# Reading a minibinder's interface with a thioredoxin-like protein

The surface that this binder covers is made mostly of loops, with a few helical residues among them. It belongs to a thioredoxin-like fold domain-containing protein from Gammaproteobacteria, and the binder is a minibinder of 63 residues. The structures and binding outcomes that follow all come from computation, and none has been measured.

Target sequence: MIAGLHLAAGALLAPRGALGAPKTGKLATTHDLQADARIAARDRRPILLLVSQEECPFCWQIKREILDPMVLSGDYDDRLLMREMFIDEGFLLRDFQGREVAGGDFALRYGVSLTPTLLFLDPRGRELTDKMVGIQTPEMYFLYVDAAITEAVERMRGGE

Starting binder sequence: GSTYYYYSNKDFKLEIELDDDGNAEVIMIDKETGEEYEFSARADSPEEVVEIAKELHREIKAQ

The two are predicted to dock like this:
Amino acid sequence: MIAGLHLAAGALLAPRGALGAPKTGKLATTHDLQADARIAARDRRPILLLVSQEECPFCWQIKREILDPMVLSGDYDDRLLMREMFIDEGFLLRDFQGREVAGGDFALRYGVSLTPTLLFLDPRGRELTDKMVGIQTPEMYFLYVDAAITEAVERMRGGE
Amino acid sequence: GSTYYYYSNKDFKLEIELDDDGNAEVIMIDKETGEEYEFSARADSPEEVVEIAKELHREIKAQ
């Protein structure tokens, strides 16, 4: 074995993320689901979309206790795209078809008027698994979220 | 176990606790007055709780 041959592939010895930017540790707000969909499609990642409101204490709880820690950990980075949207008056986003819509009108397309709600979407905006409406205890809720992510990833990347 | 929901429209906002047996505990805040109302209800879904709250709000505003 010639040690020089393995050391000459130095780029392969610099693991991805070793010199990367610091993690934000916070769930990102989206205003462009069409752009998010292009990212998700490239890597075959489902989109976890939190439907939220600014004055929703349970939305603050789910972010603080579940979703922001998931972002900070990086454990889902290569298999999940995580985003937040709001249904508050004045919140606008580009939908999966490239049209600007109010967040409340977008959420109603999924029958969502209560928050927090998690949607598990493919890059075409179709639900990969059932939405999760409301929040329970943090421990049980995390187990349900993790199970839903696992199912959504399987549907995106493989057959049933 | 209980599930917690938030709802808001132009008239009021709700914090809803609904258990598996259909017992709901609700805090409703009137956006015009800032007054807080607490009530209990029987409901099979959080959407049903919202409809109950709308009826109660109409009754309150009719006084």

On the target, the site comprises the stretch from Q53 to F58, a loop from S113 to P116, and the stretch from V133 to P138. The binder lays its first strand across it, with backbone hydrogen bonds from Y4 to target I135 and from Y6 to target T115. The binder's second strand and its helix touch the site as well.

Each variant is made from the incumbent, the best design so far, and compared with it. Mutated positions always belong to the binder.

## 1. Position 6

Q: Binder Y6, on the first strand, lies against target Q53, E55, C56 and P57. What follows from Y to V at position 6?

A: The mutation is predicted to be strongly deleterious. V6 keeps the backbone bond to target T115 and touches C56 and F58, but no longer reaches Q53, E55 or P57. Binder K13 also loses its salt bridge to target E55. New hydrogen bonds elsewhere do not compensate, probably because valine is too short to cover the ring's footprint.

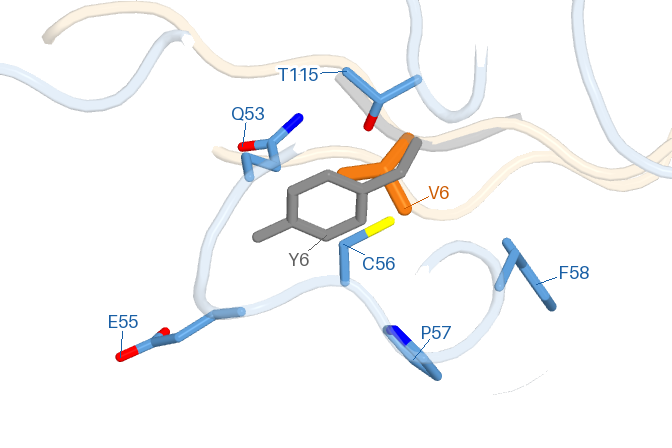
Y to V at position 6 beside target Q53, E55, C56, P57, F58 and T115, with the old side chain gray, the new one orange and target residues blue. In every panel, a dashed line is a polar contact in that particular model; a bond that most other predictions lack is treated as absent in the text.

## 2. Positions 6 and 16

Q: Binder Y6 covers the patch around target C56, while I16, on the second strand, only grazes target F58 and L114. How does Y to V at position 6 fare alongside I to K at position 16?

A: This variant scores far below the incumbent. The binder sits differently, and neither new residue holds a steady target contact. The valine is costly even alone, so the lysine's share is unclear.

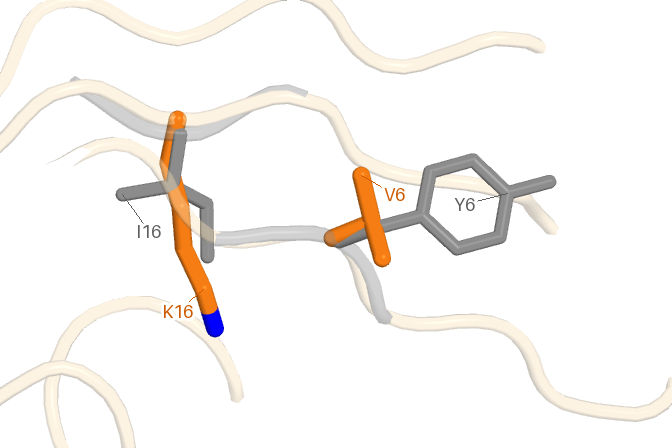
Y to V at position 6 and I to K at position 16 in superimposed binders, with no target residue near enough to draw.

## 3. Positions 15 and 16

Q: On the binder's second strand, E15 rests on target F58, and I16 brushes target F58 and L114. What comes of E to R at position 15 with I to V at position 16?

A: The pair is predicted to be highly deleterious. R15 lies against target P57 and F58, V16 still grazes F58, and binder Y5 and Y6 gain contacts. These changes do not explain the drop, and neither mutation can be singled out.

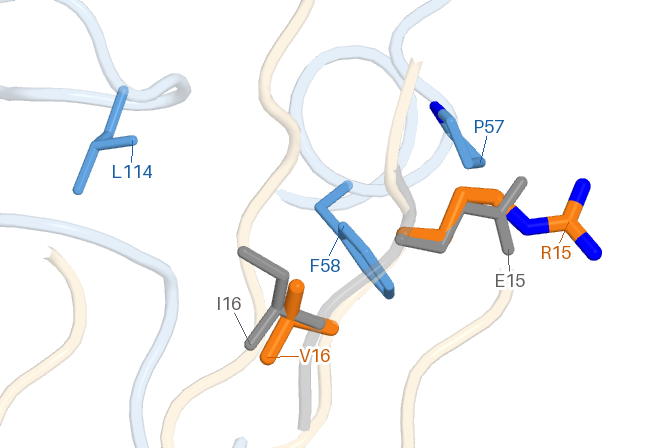
E to R at position 15 and I to V at position 16, with target P57, F58 and L114.

## 4. Position 6

Q: The ring of binder Y6 spans target Q53, E55, C56 and P57. What does Y to T at position 6 do?

A: The variant scores far below the incumbent, and no reliable placement of the binder emerges. Threonine suits a strand and has a hydroxyl, but like valine it probably lacks the reach and breadth this patch needs.

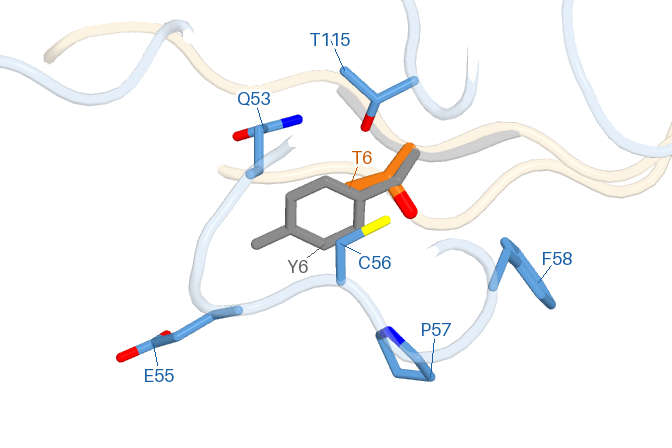
Y to T at position 6, with target Q53, E55, C56, P57, F58 and T115.

## 5. Position 5

Q: Binder Y5, also on the first strand, sits against target V133 and G134. How does the design respond to Y to N at position 5?

A: The change is predicted to be severely deleterious. The binder shifts, leaving N5 without a lasting target contact. Valine and glycine present a largely nonpolar surface, which a small polar amide probably covers poorly.

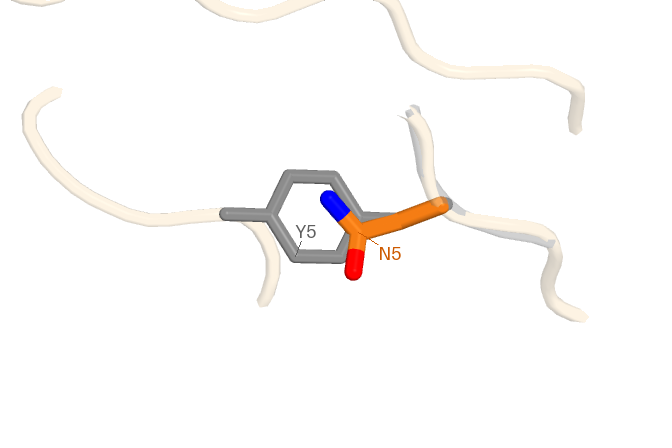
Y to N at position 5 in superimposed binders, with no target residue in drawing range.

## 6. Positions 4 and 6

Q: Binder Y4 leans on target F58, and Y6 on the patch around target C56. What is the effect of Y to Q at position 4 plus Y to E at position 6?

A: The result scores below the incumbent. In a different binding arrangement, neither residue keeps steady contact, and their backbone bonds to target I135 and T115 are gone. Trading rings for flexible polar chains plausibly undermines packing, though the cost cannot be divided between them.

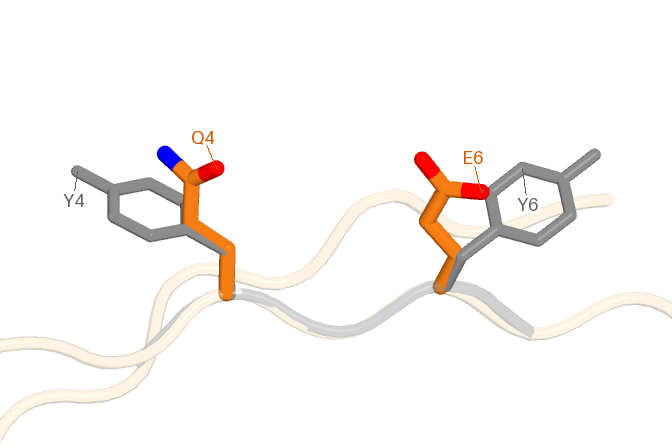
Y to Q at position 4 and Y to E at position 6 in overlaid binders, with no target residue close enough to show.

## 7. Positions 46 and 47

Q: P46 and E47, in the binder's helix, both touch target L114. What happens with P to K at position 46 and E to S at position 47?

A: Together they are predicted to be strongly deleterious. The binder docks differently, and both positions lose hold of the target. The original pair may help enclose the nonpolar L114, but this variant cannot say which residue matters more.

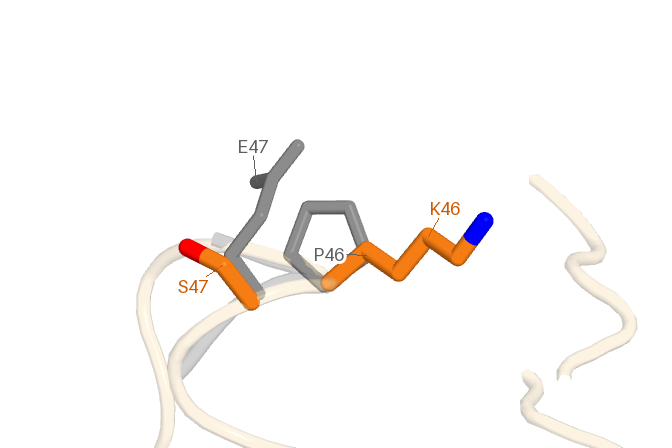
P to K at position 46 and E to S at position 47 in superimposed binders, with no target residue near enough to draw.

## 8. Position 6

Q: Binder Y6 meets target Q53, E55, C56 and P57 with a ring that carries a hydroxyl. What follows from Y to F at position 6?

A: The mutation is predicted to be beneficial, and the variant becomes the incumbent. F6 keeps the same partners and the backbone bond to target T115, so the contacts alone do not explain the gain. Possibly the ring does the useful packing, while the hydroxyl costs something to shield from water.

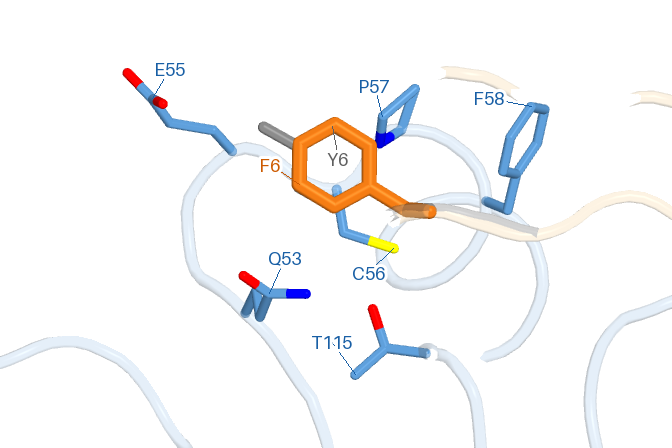
Y to F at position 6, with target Q53, E55, C56, P57, F58 and T115.

## 9. Positions 13 and 50

Q: Binder K13, on the second strand, forms a salt bridge with target E55, and V50, in the helix, just reaches target L114. How do K to F at position 13 and V to A at position 50 fare?

A: They score far below the incumbent. F13 rests against target E55 but cannot pair with its charge, and A50 has no steady target contact. The lost salt bridge is a plausible cause, although the smaller helix residue could also contribute.

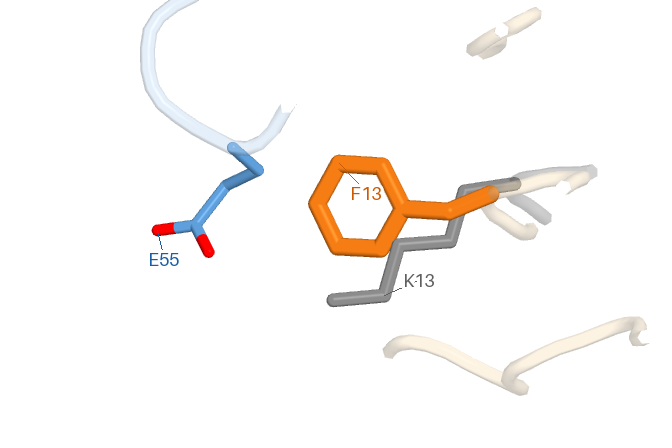
K to F at position 13, with target E55.

## 10. Position 5

Q: Binder Y5 covers target V133 and G134. What comes of Y to K at position 5?

A: Lysine is predicted to be highly deleterious here. The binder is repositioned, and K5 finds no stable partner on the target. Taken with the asparagine result, this suggests that the spot disfavors strongly polar side chains, whether short or long.

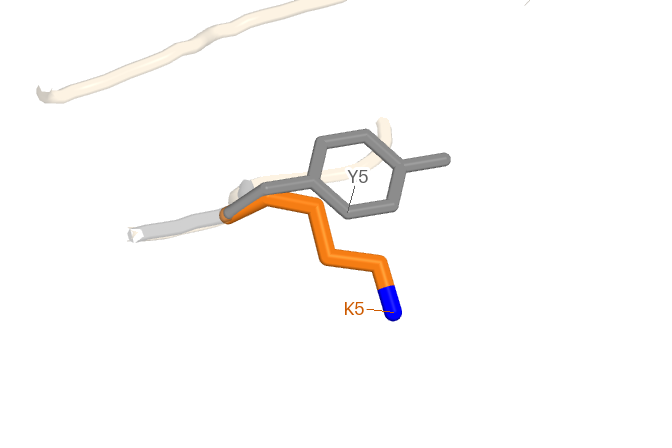
Y to K at position 5 in overlaid binders, with no target residue in drawing range.

## 11. Position 6

Q: Binder F6 lies on target Q53, E55, C56 and P57. What does F to H at position 6 do?

A: The variant falls far below the incumbent in score, and the binder's placement is uncertain. Histidine is aromatic, but smaller and more polar than phenylalanine or tyrosine. The patch therefore seems to need the size and nonpolar face of a six-membered carbon ring.

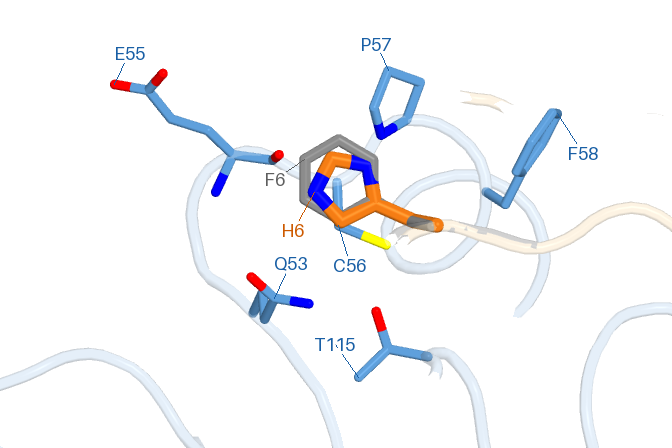
F to H at position 6, with target Q53, E55, C56, P57, F58 and T115.

## 12. Positions 13 and 16

Q: Binder K13 pairs with target E55, while I16 grazes target L114. What is the outcome of K to L at position 13 with I to E at position 16?

A: The combination is predicted to be severely deleterious and yields no dependable model of the complex. Leucine cannot form the salt bridge, and glutamate puts a charge where isoleucine may support the binder's fold. Either could be responsible.

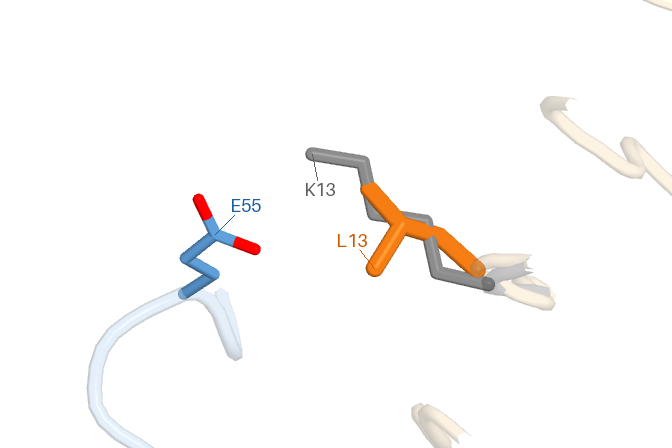
K to L at position 13, with the variant overlaid on the earlier design and target E55 drawn.

## 13. Position 46

Q: Binder P46 presses against target L114 from the helix. How does P to N at position 46 fare?

A: It scores far below the incumbent. The binder takes up another position, and N46 makes no steady target contact. This time E47 is unchanged, so replacing the proline is enough to cause the loss. Its rigid, nonpolar ring may both shape the helix and cradle L114, in a way that neither asparagine nor lysine matches.

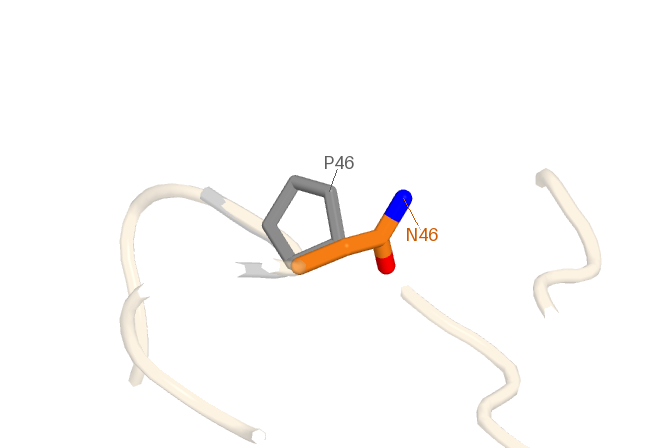
P to N at position 46 in superimposed binders, with no target residue close enough to show.

## 14. Position 4

Q: Binder Y4 rests on target F58 and bonds through its backbone to target I135. What follows from Y to F at position 4?

A: The mutation is predicted to be neutral and is not carried forward. F4 preserves both interactions. The hydroxyl appears dispensable, with either ring serving about equally against F58.

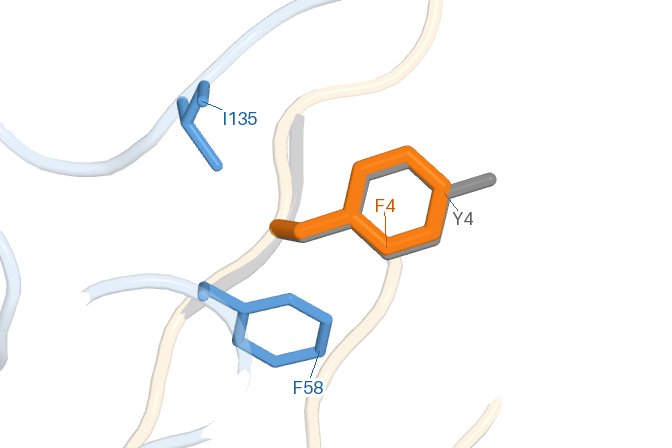
Y to F at position 4, with target F58 and I135.

## 15. Position 6

Q: Binder F6 packs against target C56 and P57, as well as Q53 and E55. What is the effect of F to D at position 6?

A: Aspartate is predicted to be strongly deleterious. The binder settles differently, and D6 has no lasting contact with the target. The likely problem is the missing ring, perhaps compounded by a negative charge that would sit near target E55.

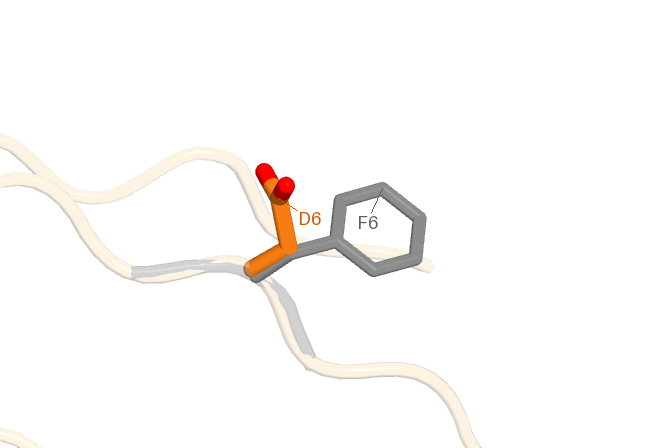
F to D at position 6 in overlaid binders, with no target residue near enough to draw.

## 16. Position 7

Q: Binder Y7, on the first strand, lies over target S113 and L114. What comes of Y to E at position 7?

A: The variant scores far below the incumbent. The binding arrangement changes, and E7 holds no steady target contact. A carboxylate favors water and probably makes a poor cover for the leucine.

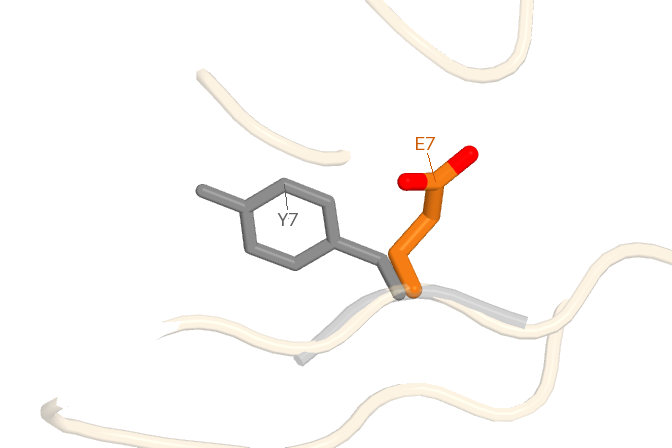
Y to E at position 7 in superimposed binders, with no target residue in drawing range.

## 17. Positions 7 and 22

Q: Binder Y7 touches target S113 and L114, whereas G22, on the third strand, has no steady target contact. How does Y to F at position 7 fare with G to N at position 22?

A: The pair is predicted to be neutral, so the incumbent stands. F7 keeps both partners, and N22 stays out of the interface. Unless the mutations offset each other, the ring seems sufficient without its hydroxyl.

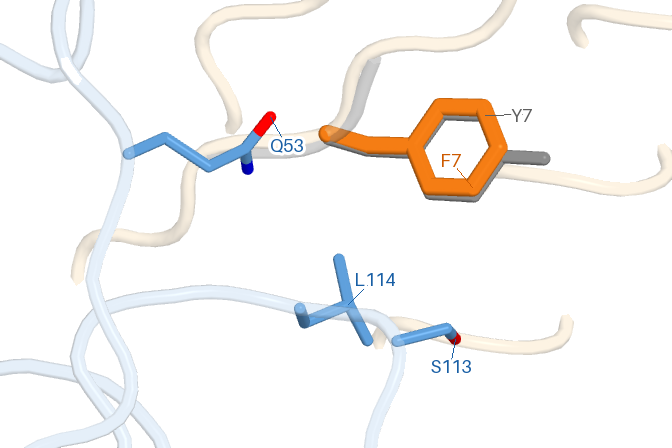
Y to F at position 7, with target Q53, S113 and L114.

## 18. Positions 5 and 15

Q: Binder Y5 sits on target V133 and G134, and E15 on target P57 and F58. What happens with Y to L at position 5 and E to A at position 15?

A: The variant scores about level with the incumbent and is not adopted. L5 keeps its target partners and adds L114, while A15 retains only F58. Binder S2, Y4 and V50 gain contacts with target T137, P138 and L114, respectively. In this pairing at least, position 5 seems to need nonpolar bulk more than a ring, and position 15 can do without its charge.

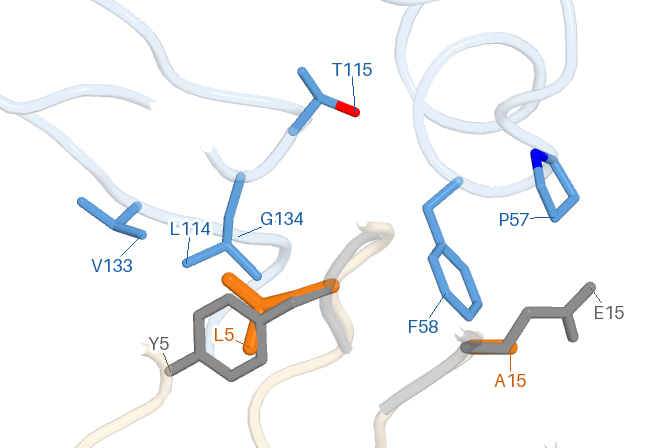
Y to L at position 5 and E to A at position 15, with target P57, F58, L114, T115, V133 and G134.

## 19. Positions 7 and 8

Q: Binder Y7 covers target S113 and L114, and its strand neighbor S8 lightly touches target Q53. What follows from Y to F at position 7 with S to G at position 8?

A: The pair is predicted to be beneficial and becomes the incumbent. F7 now rests on target L114 alone, and the backbone of G8 hydrogen-bonds to target Q53. Binder S2 gains a backbone bond with target T137, Y4 reaches target P138, and Y5 reaches target L114.

Glycine's flexibility may let the strand settle more closely. F7 brought no gain alongside N22, which points toward G8, but no variant tests the glycine alone.

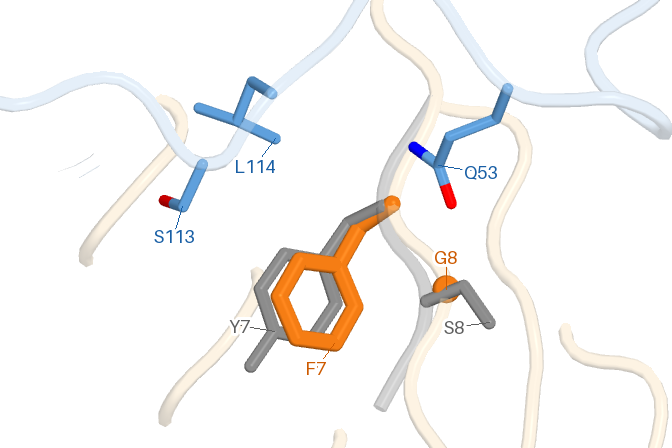
Y to F at position 7 and S to G at position 8, with target Q53, S113 and L114.

## The resulting design

The best design overall carries Y to F at position 6, Y to F at position 7 and S to G at position 8. It scores above the starting design, and its interface is predicted with confidence.

Final binder sequence: GSTYYFFGNKDFKLEIELDDDGNAEVIMIDKETGEEYEFSARADSPEEVVEIAKELHREIKAQ

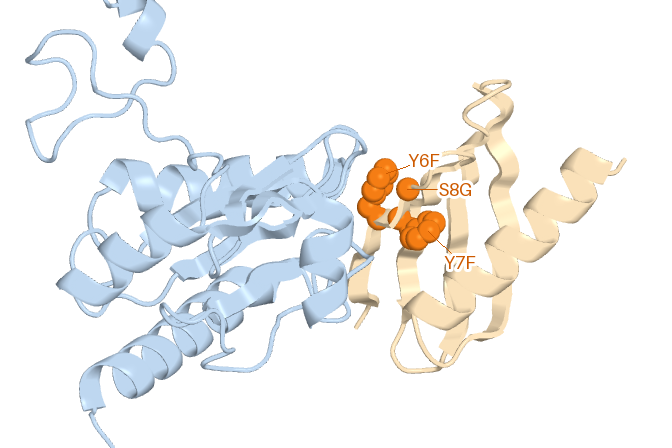
The whole final complex, with the target pale blue, the binder pale orange and the side chains that differ from the start as orange spheres.

## What this target wants from a binder

The predictions favor a strand whose backbone bonds to target T115, I135 and T137, with large, mostly nonpolar side chains at binder positions 4 to 7. Position 6 appears especially selective: phenylalanine is preferred over tyrosine against target Q53, E55, C56 and P57. Position 4 accepts either ring against target F58. Position 5 takes tyrosine against target V133 and G134, or leucine when paired with A15. Position 7 suits an aromatic ring over target L114, and the favored combination is F7 with G8, whose backbone bonds to target Q53.

Around the strand, the predictions favor keeping binder P46 against target L114. They also support keeping K13 opposite target E55 and isoleucine at position 16, though less firmly, since those residues change only alongside others. The substitutions to avoid are small or strongly polar residues at position 6, histidine included, strongly polar or charged residues at positions 5 and 7, and polar replacements for the proline at position 46.